Client: The target is a HIRAN domain protein from Selenomonas: MQLTKGMPSALVGAWGGDTLPPAPFAQEIYLTHFPIAGAYYVEGWGDLVKDMRAGDMLNLLREPENEHDTYAIKVVDAAQKKLGYMPRRMNHIPARLMDAGKLLYVKITQVDADDLVMELDLFLRE

The starting minibinder is: MKKELSEEQQEEVMKLMEEMMEEVKSEGFDEESKEQVKQFFQNFERLLKEDPDLLRILYSFFQ

Here is the predicted structure of the unmutated complex.
């Protein structure tokens, strides 16, 4: 059986910046599931996520300057606006992997803009 | 440039990961949170057995 389906539109869409799409053959490895932390503190959160759906990918950004948690990892949208954090109970190893240059990201499994809920699967790309 | 860990060093990393998981289990987190952390360690441990680079990275952080 041949896997010749085209790349998802997000990988070849109208790229307006200098960013390159992810490599199409990179493996992704599922690590765990977690609820986003800190959504309550993001002004306008519901509007930020209103068009997001299960299966959508979101980026992670380190926030080592965070005064309360040097291992802080933000969950961000395509414009790098903060939606919340990876919970502190599990962010130490992920933060160290990211600092060592490993690519981690998440995919939405459930989002509810009104209830400020976002459930995420965590992946490592090799 | 990369050096593979000895068997003893690999065992040390796995022991420290298990200790981290046991600490989370002993805290007052709810069962869902504990399961999320447990699943992370289980999946990551399998990956460490097959990826010497990740194992080396983690070992350096425990030093």

Consultant: All structures and binding effects here are computed predictions, not measurements.

Client: In the binder, Gln39 hydrogen-bonds to target Tyr30, Phe40 nestles among target Leu31, Thr32, Ile93, Pro94 and Leu122, and Phe62 has no steady partner. What does Gln39→Ser + Phe40→Val + Phe62→Glu do to binding?

Consultant: Decline, and a large one, is the prediction. The mutant has no reliable placement on the target. Shortening positions 39 and 40 in helix 2 may leave the interface underfilled, though no change is tested alone.

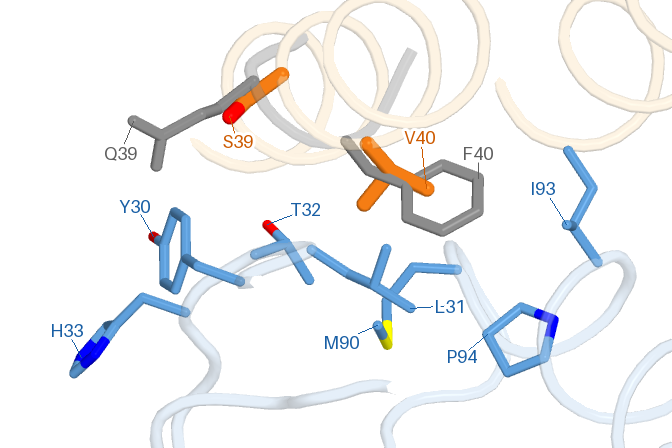
Phe40→Val and Gln39→Ser, with old side chains gray, new ones orange, and target residues including Tyr30 and Ile93 blue. These views use one predicted model apiece and draw its polar contacts as dashes; a bond that most other predictions lack is treated as absent in the text.

Client: Binder Gln36 touches target His33 and hydrogen-bonds to Thr32 and Arg89, while binder Asn43 bonds to the target's Leu31 backbone. Will the target be bound less tightly after Gln36→Asp + Asn43→Ser?

Consultant: Yes, far less tightly in the model, with no dependable pose. Shortening both polar side chains might loosen helix 2's hold on the target strand.

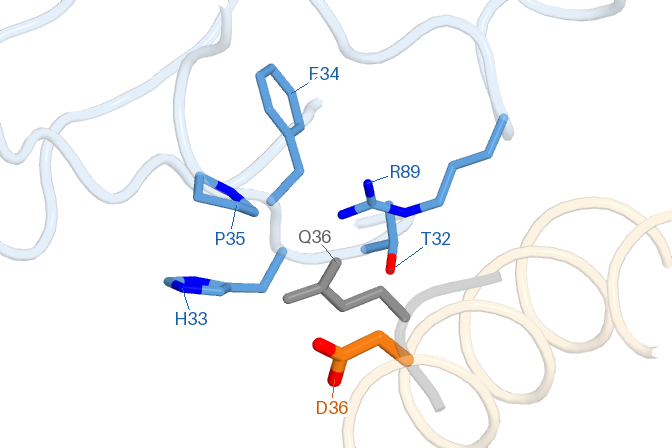
Gln36→Asp, laid onto the earlier pose, near target Thr32, His33 and Arg89.

Client: Binder Glu31, in a loop, has no steady contact, and Leu58 in helix 3 rests against target Ile93. Does Glu31→Asp + Leu58→Ile hold on as well as before?

Consultant: Yes, and it is predicted to do better, so it becomes the incumbent, our best design so far. Ile58 only grazes target Ile93 and Leu97, Asp31 has no partner, and binder Phe41 loses target Ile93. These contacts don't explain the gain.

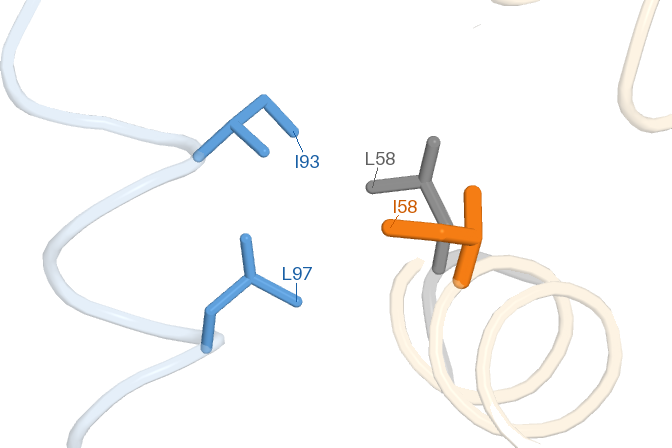
Leu58→Ile beside target Ile93 and Leu97.

Client: Neither Lys3, near the incumbent's N-terminus, nor Asp53 in helix 3 steadily touches the target. Would Lys3→Pro + Asp53→Glu be worth keeping?

Consultant: Not especially; computed binding barely changes, and the incumbent stays. Neither replacement engages the target, which probably accounts for it.

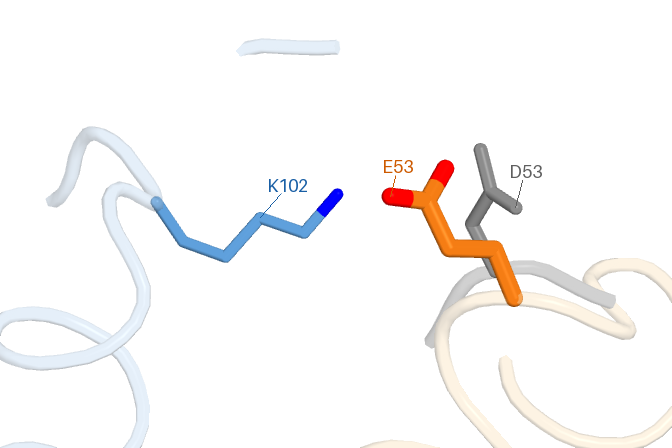
Asp53→Glu shown with target Lys102.

Client: Binder loop residue Glu32 has no steady partner, Phe40 fills the patch around target Ile93, and Asn43 bonds to target Leu31. Would I regret ordering Glu32→Val + Phe40→Leu + Asn43→Ser?

Consultant: Probably; predicted binding gets much worse. No trustworthy pose emerges, so contacts can't say which change matters.

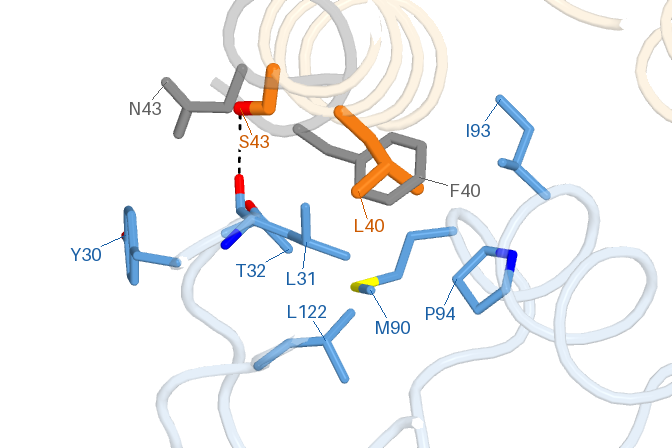
Phe40→Leu and Asn43→Ser near target Leu31, Ile93 and Leu122.

Client: Suppose Glu32 stays, and only those same helix 2 contacts are altered. After Phe40→Leu + Asn43→Ser, does the binder bind more or less avidly than the incumbent?

Consultant: Less avidly, the model suggests. Ser43 keeps the backbone bond, while Leu40 gains target Met90 but loses Ile93 and Leu122, perhaps filling the patch less well in this setting. The loss is milder than the previous mutant's, so Val32 appears harmful in that combination.

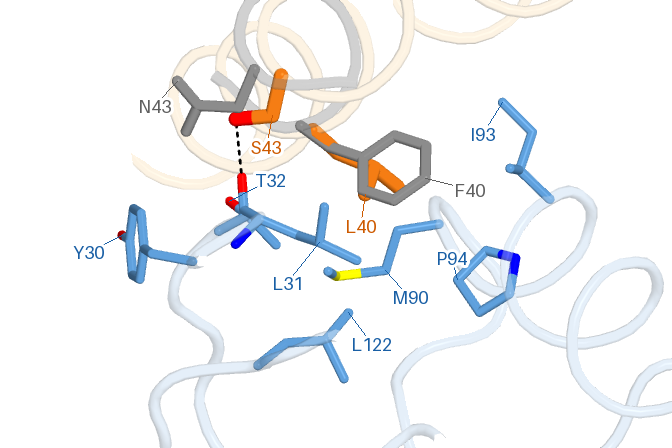
Phe40→Leu and Asn43→Ser with target Leu31, Met90 and Pro94.

Client: Binder Met17 in helix 1 brushes target Ile93, and loop residue Ser33 hydrogen-bonds to target Arg89. What is your verdict on Met17→Tyr + Ser33→Glu?

Consultant: Decline. The predicted drop is large, with no settled pose. Glutamate near arginine sounds attractive, but it may not fit where serine does, or the bulky tyrosine may crowd the interface.

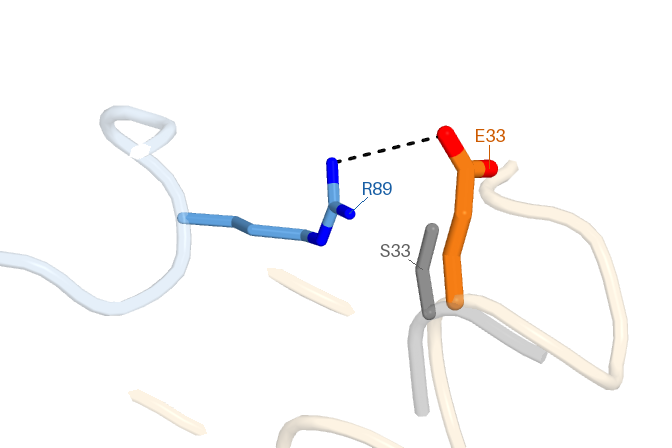
Ser33→Glu beside target Arg89.

Client: Binder Leu47 in helix 2 touches target Ile29, and Phe61 in helix 3 lies against target Ile93, Arg96 and Leu97. Will binding be looser after Leu47→Asn + Phe61→Leu?

Consultant: No, about equally tight by prediction, so the incumbent stays. Asn47 bonds to the target's Leu31 backbone, and Leu61 retains target Arg96 and Leu97. The binder shifts, its Glu27 pairing with target Arg88 as its Gln36 leaves target Thr32 and His33. Gains and losses may cancel.

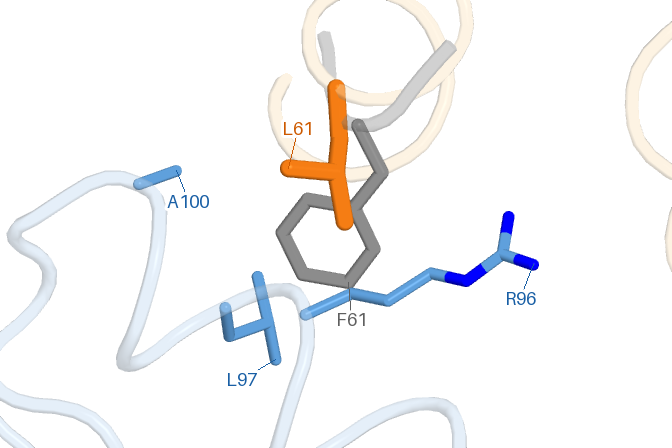
Phe61→Leu near target Arg96 and Leu97, with the old binder laid onto the new pose.

Client: Binder loop residue Phe29 leans on target Arg89, and Leu54 in helix 3 on target Lys102. Does Phe29→Leu + Leu54→Ala still hold on as well?

Consultant: No, it is expected to hold on far less well, and its position is uncertain. Both changes remove nonpolar surface that may cover the long stems of those charged side chains.

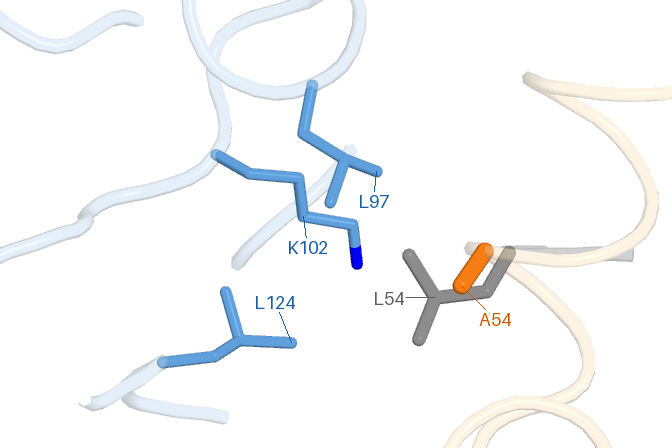
Leu54→Ala near target Leu97, Lys102 and Leu124.

Client: Binder Gln39 bonds to target Tyr30, and Phe44, also in helix 2, meets target Leu31, Ile93 and Leu97. Would Gln39→Leu + Phe44→Ile be worth adopting?

Consultant: No, modelled binding declines sharply, leaving no credible pose. Leucine's side chain cannot hydrogen-bond, and isoleucine lacks the ring's reach; either could matter.

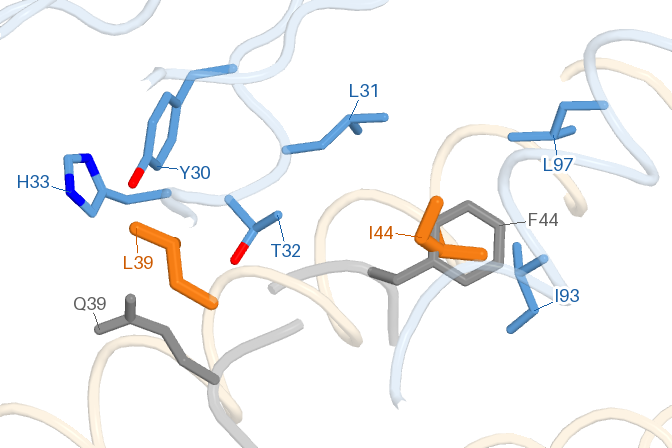
Phe44→Ile and Gln39→Leu with target Tyr30, Leu31, Ile93 and Leu97.

Client: In binder helix 1, Met20 touches target Ile93 and Val24 has no steady partner. Phe40 still spans the patch from target Leu31 to Pro94. Is Met20→Glu + Val24→Ile + Phe40→Leu an order I'd regret?

Consultant: No, it improves predicted binding and becomes the incumbent. Glu20 forms a salt bridge with target Arg96 and a hydrogen bond with His92. Ile24 reaches target Arg89 and His92, and Leu40 sits against target Thr32, Met90, Ile93 and Pro94. A better-engaged helix 1 plausibly helps, but the credit belongs to the set.

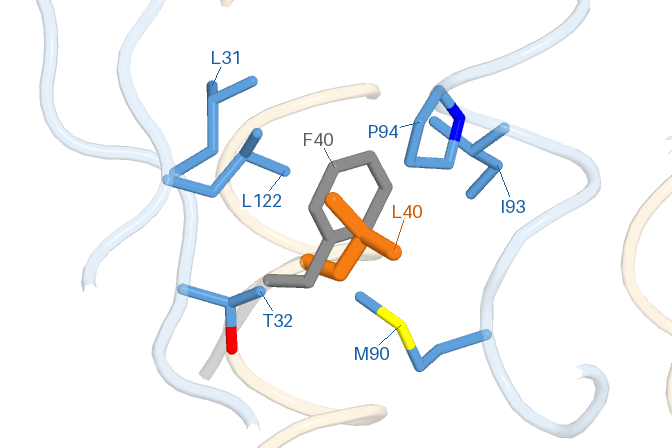
Phe40→Leu among target Thr32, Met90, Ile93 and Pro94.

Client: Binder Glu32 now lies near the like-charged target Glu119, and Leu54 touches target Leu97 and Lys102. Is binding more or less avid after Glu32→Val + Leu54→Ile?

Consultant: Much less avid, it seems from the prediction, with no clear docking position. Any relief of repulsion is apparently outweighed, perhaps because isoleucine, branched near the backbone, fits position 54 poorly.

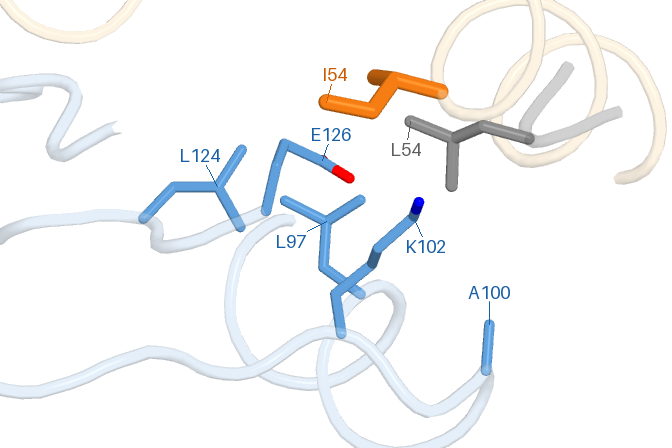
Leu54→Ile near target Leu97, Ala100 and Lys102.

Client: Binder Gln36 bonds to target Thr32 and Arg89, Leu40 occupies the patch by target Met90, and Leu54 meets target Leu97 and Lys102. Sum up Gln36→Gly + Leu40→Phe + Leu54→Phe.

Consultant: Decline, predicted to be steep, with no pose to trust. Phenylalanine works at position 40 in earlier designs, so I suspect glycine loosening helix 2 or crowding at 54, though neither is isolated.

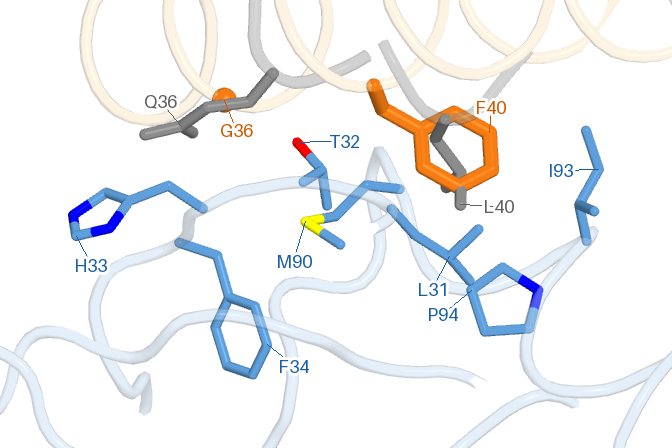
Leu40→Phe and Gln36→Gly with target Thr32, His33, Met90 and Ile93.

Client: Binder Glu20 engages target His92 and Arg96, and Asn43 bonds to the backbone of target Tyr30 and Leu31. Will the target be held less tightly after Glu20→Gly + Asn43→Gly?

Consultant: Yes, far less tightly in the prediction, which cannot place the binder reliably. Glycine removes these polar side chains and may also destabilize both helices.

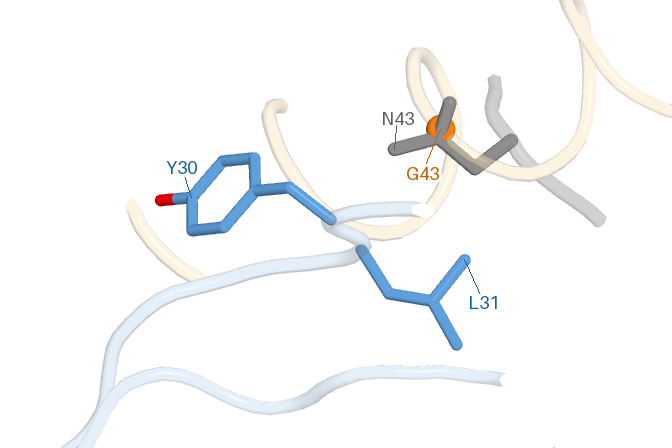
Asn43→Gly beside target Tyr30 and Leu31.

Client: Binder Asn43 makes those backbone bonds, and Phe61 covers target Arg96, Asp99 and Ala100. Does Asn43→Ser + Phe61→His hold on as well as the incumbent?

Consultant: Yes, about as well in the model, so the incumbent stays. Ser43 still bonds to the target's Leu31 backbone, and His61 hydrogen-bonds to target Arg96, possibly offsetting its reduced packing.

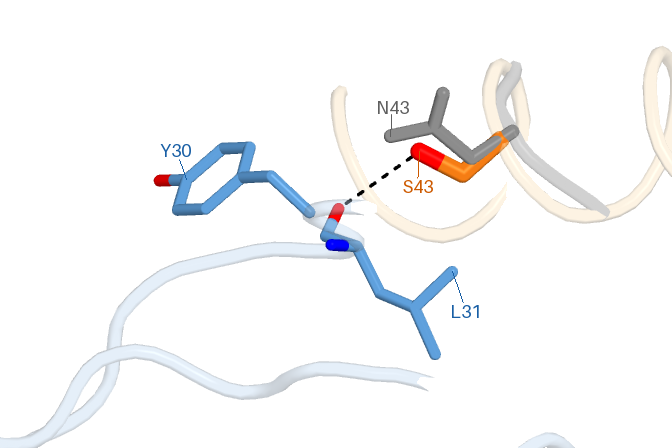
Asn43→Ser beside target Tyr30 and Leu31.

Client: Binder Glu32 sits near target Glu119, and Gln36 contacts target Thr32, His33 and Arg89. Would Glu32→Val + Gln36→Asp be worth keeping?

Consultant: Yes, computed binding improves, making this the incumbent. Val32 tucks against target Pro87, Arg89 and Met90, while Asp36 keeps target His33 and the backbone bond with Thr32. Binder Glu27, Gly28 and Asp30 gather around target Arg89, although binder Glu20 loses its bond to target His92. Trading repulsion for nonpolar contact may seat the loop better. Both changes also appear in earlier losing mutants, so context matters.

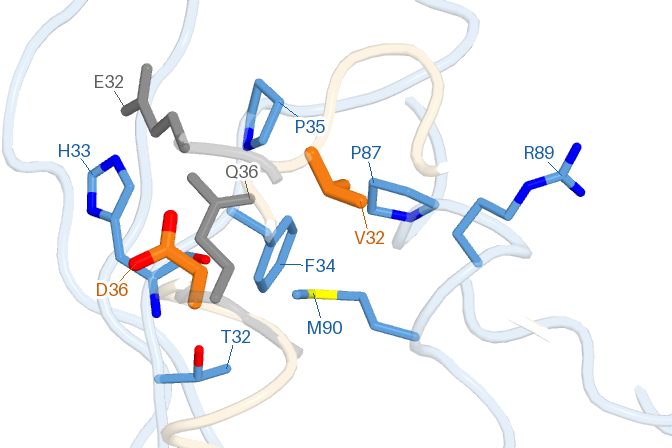
Gln36→Asp and Glu32→Val with target Thr32, His33, Pro87, Arg89 and Met90.

Client: Binder Phe29 now just skims target Arg89, and Leu55 in helix 3 has no steady target contact. Would I regret Phe29→Gly + Leu55→Gly?

Consultant: Probably; predicted binding gets far worse. Contacts at those positions stay much the same, but the binder shifts, separating its Glu20 from target Arg96 and its Leu40 from target Ile93. The removed side chains may support the binder's own fold.

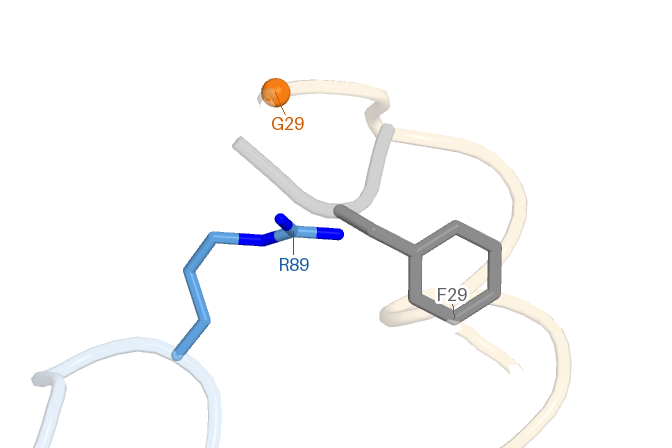
Phe29→Gly near target Arg89, with the old binder laid onto the new pose.

Client: Binder Leu54 rests on target Leu97 and Lys102, and Phe61 on target Arg96, Asp99 and Ala100. After Leu54→Ile + Phe61→His, is binding more or less avid?

Consultant: Far less avid, the model suggests. Ile54 keeps the same partners, but His61 hardly reaches target Arg96, and binder Glu27 and Asp30 lose their salt bridges to target Arg89. Altered helix 3 packing may unsettle the distant loop.

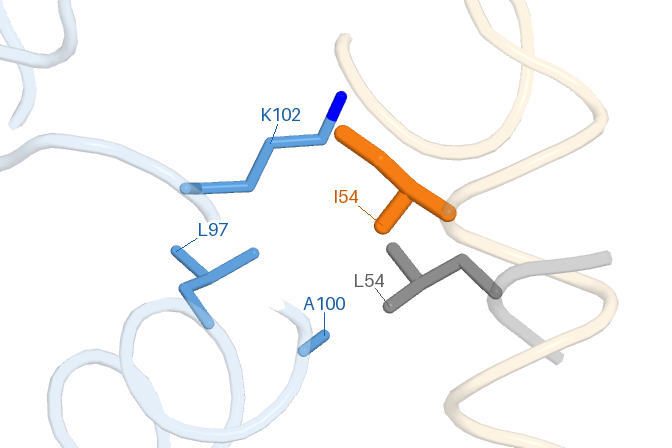
Leu54→Ile with target Leu97, Ala100 and Lys102.

Client: Which design comes out best overall?

Consultant: The incumbent, carrying Met20→Glu + Val24→Ile + Glu31→Asp + Glu32→Val + Gln36→Asp + Phe40→Leu + Leu58→Ile. It is predicted to bind far better than the start, with a confidently modelled interface.

Its sequence is: MKKELSEEQQEEVMKLMEEEMEEIKSEGFDDVSKEDVKQLFQNFERLLKEDPDLLRIIYSFFQ

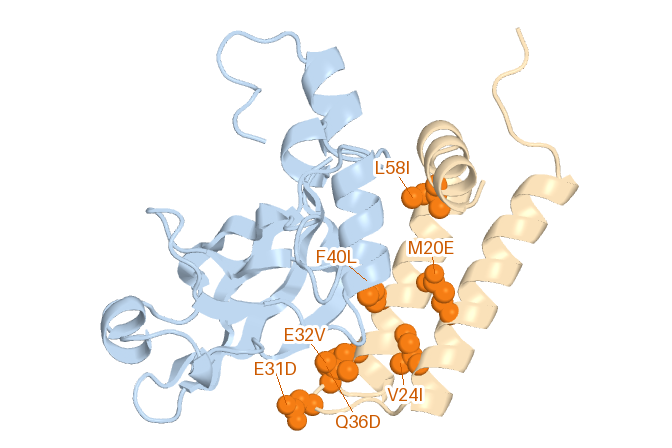
The final complex, with the target pale blue, the binder pale orange, and side chains that differ from the start as orange spheres.

Client: What does this target want from a binder?

Consultant: The predictions favor a nonpolar centre, with binder Val37, Leu40, Phe41 and Phe44 covering the surface formed by target Met90, Ile93, Pro94 and Leu97. Position 40 takes leucine or phenylalanine, depending on the other changes. Alongside, binder positions 36 and 43 hydrogen-bond to the target strand from Tyr30 to Thr32; asparagine suits 43, with serine tolerated only in some company.

At the rim, they favor acidic side chains facing arginines: binder Glu20 for target Arg96, and binder Glu27 and Asp30 for target Arg89. Binder Ile24 and Val32 add nonpolar contact there, with Val32 favored only alongside Asp36. In helix 3, they favor Leu54 against target Leu97 and Lys102, and a sizeable side chain at 61 against target Arg96.

They argue against glycine in the helices, stripping side chains that may brace the fold, and replacing Leu54, where alanine, isoleucine and phenylalanine all accompany large predicted losses. Every mutant combines changes, so these preferences are safest applied together.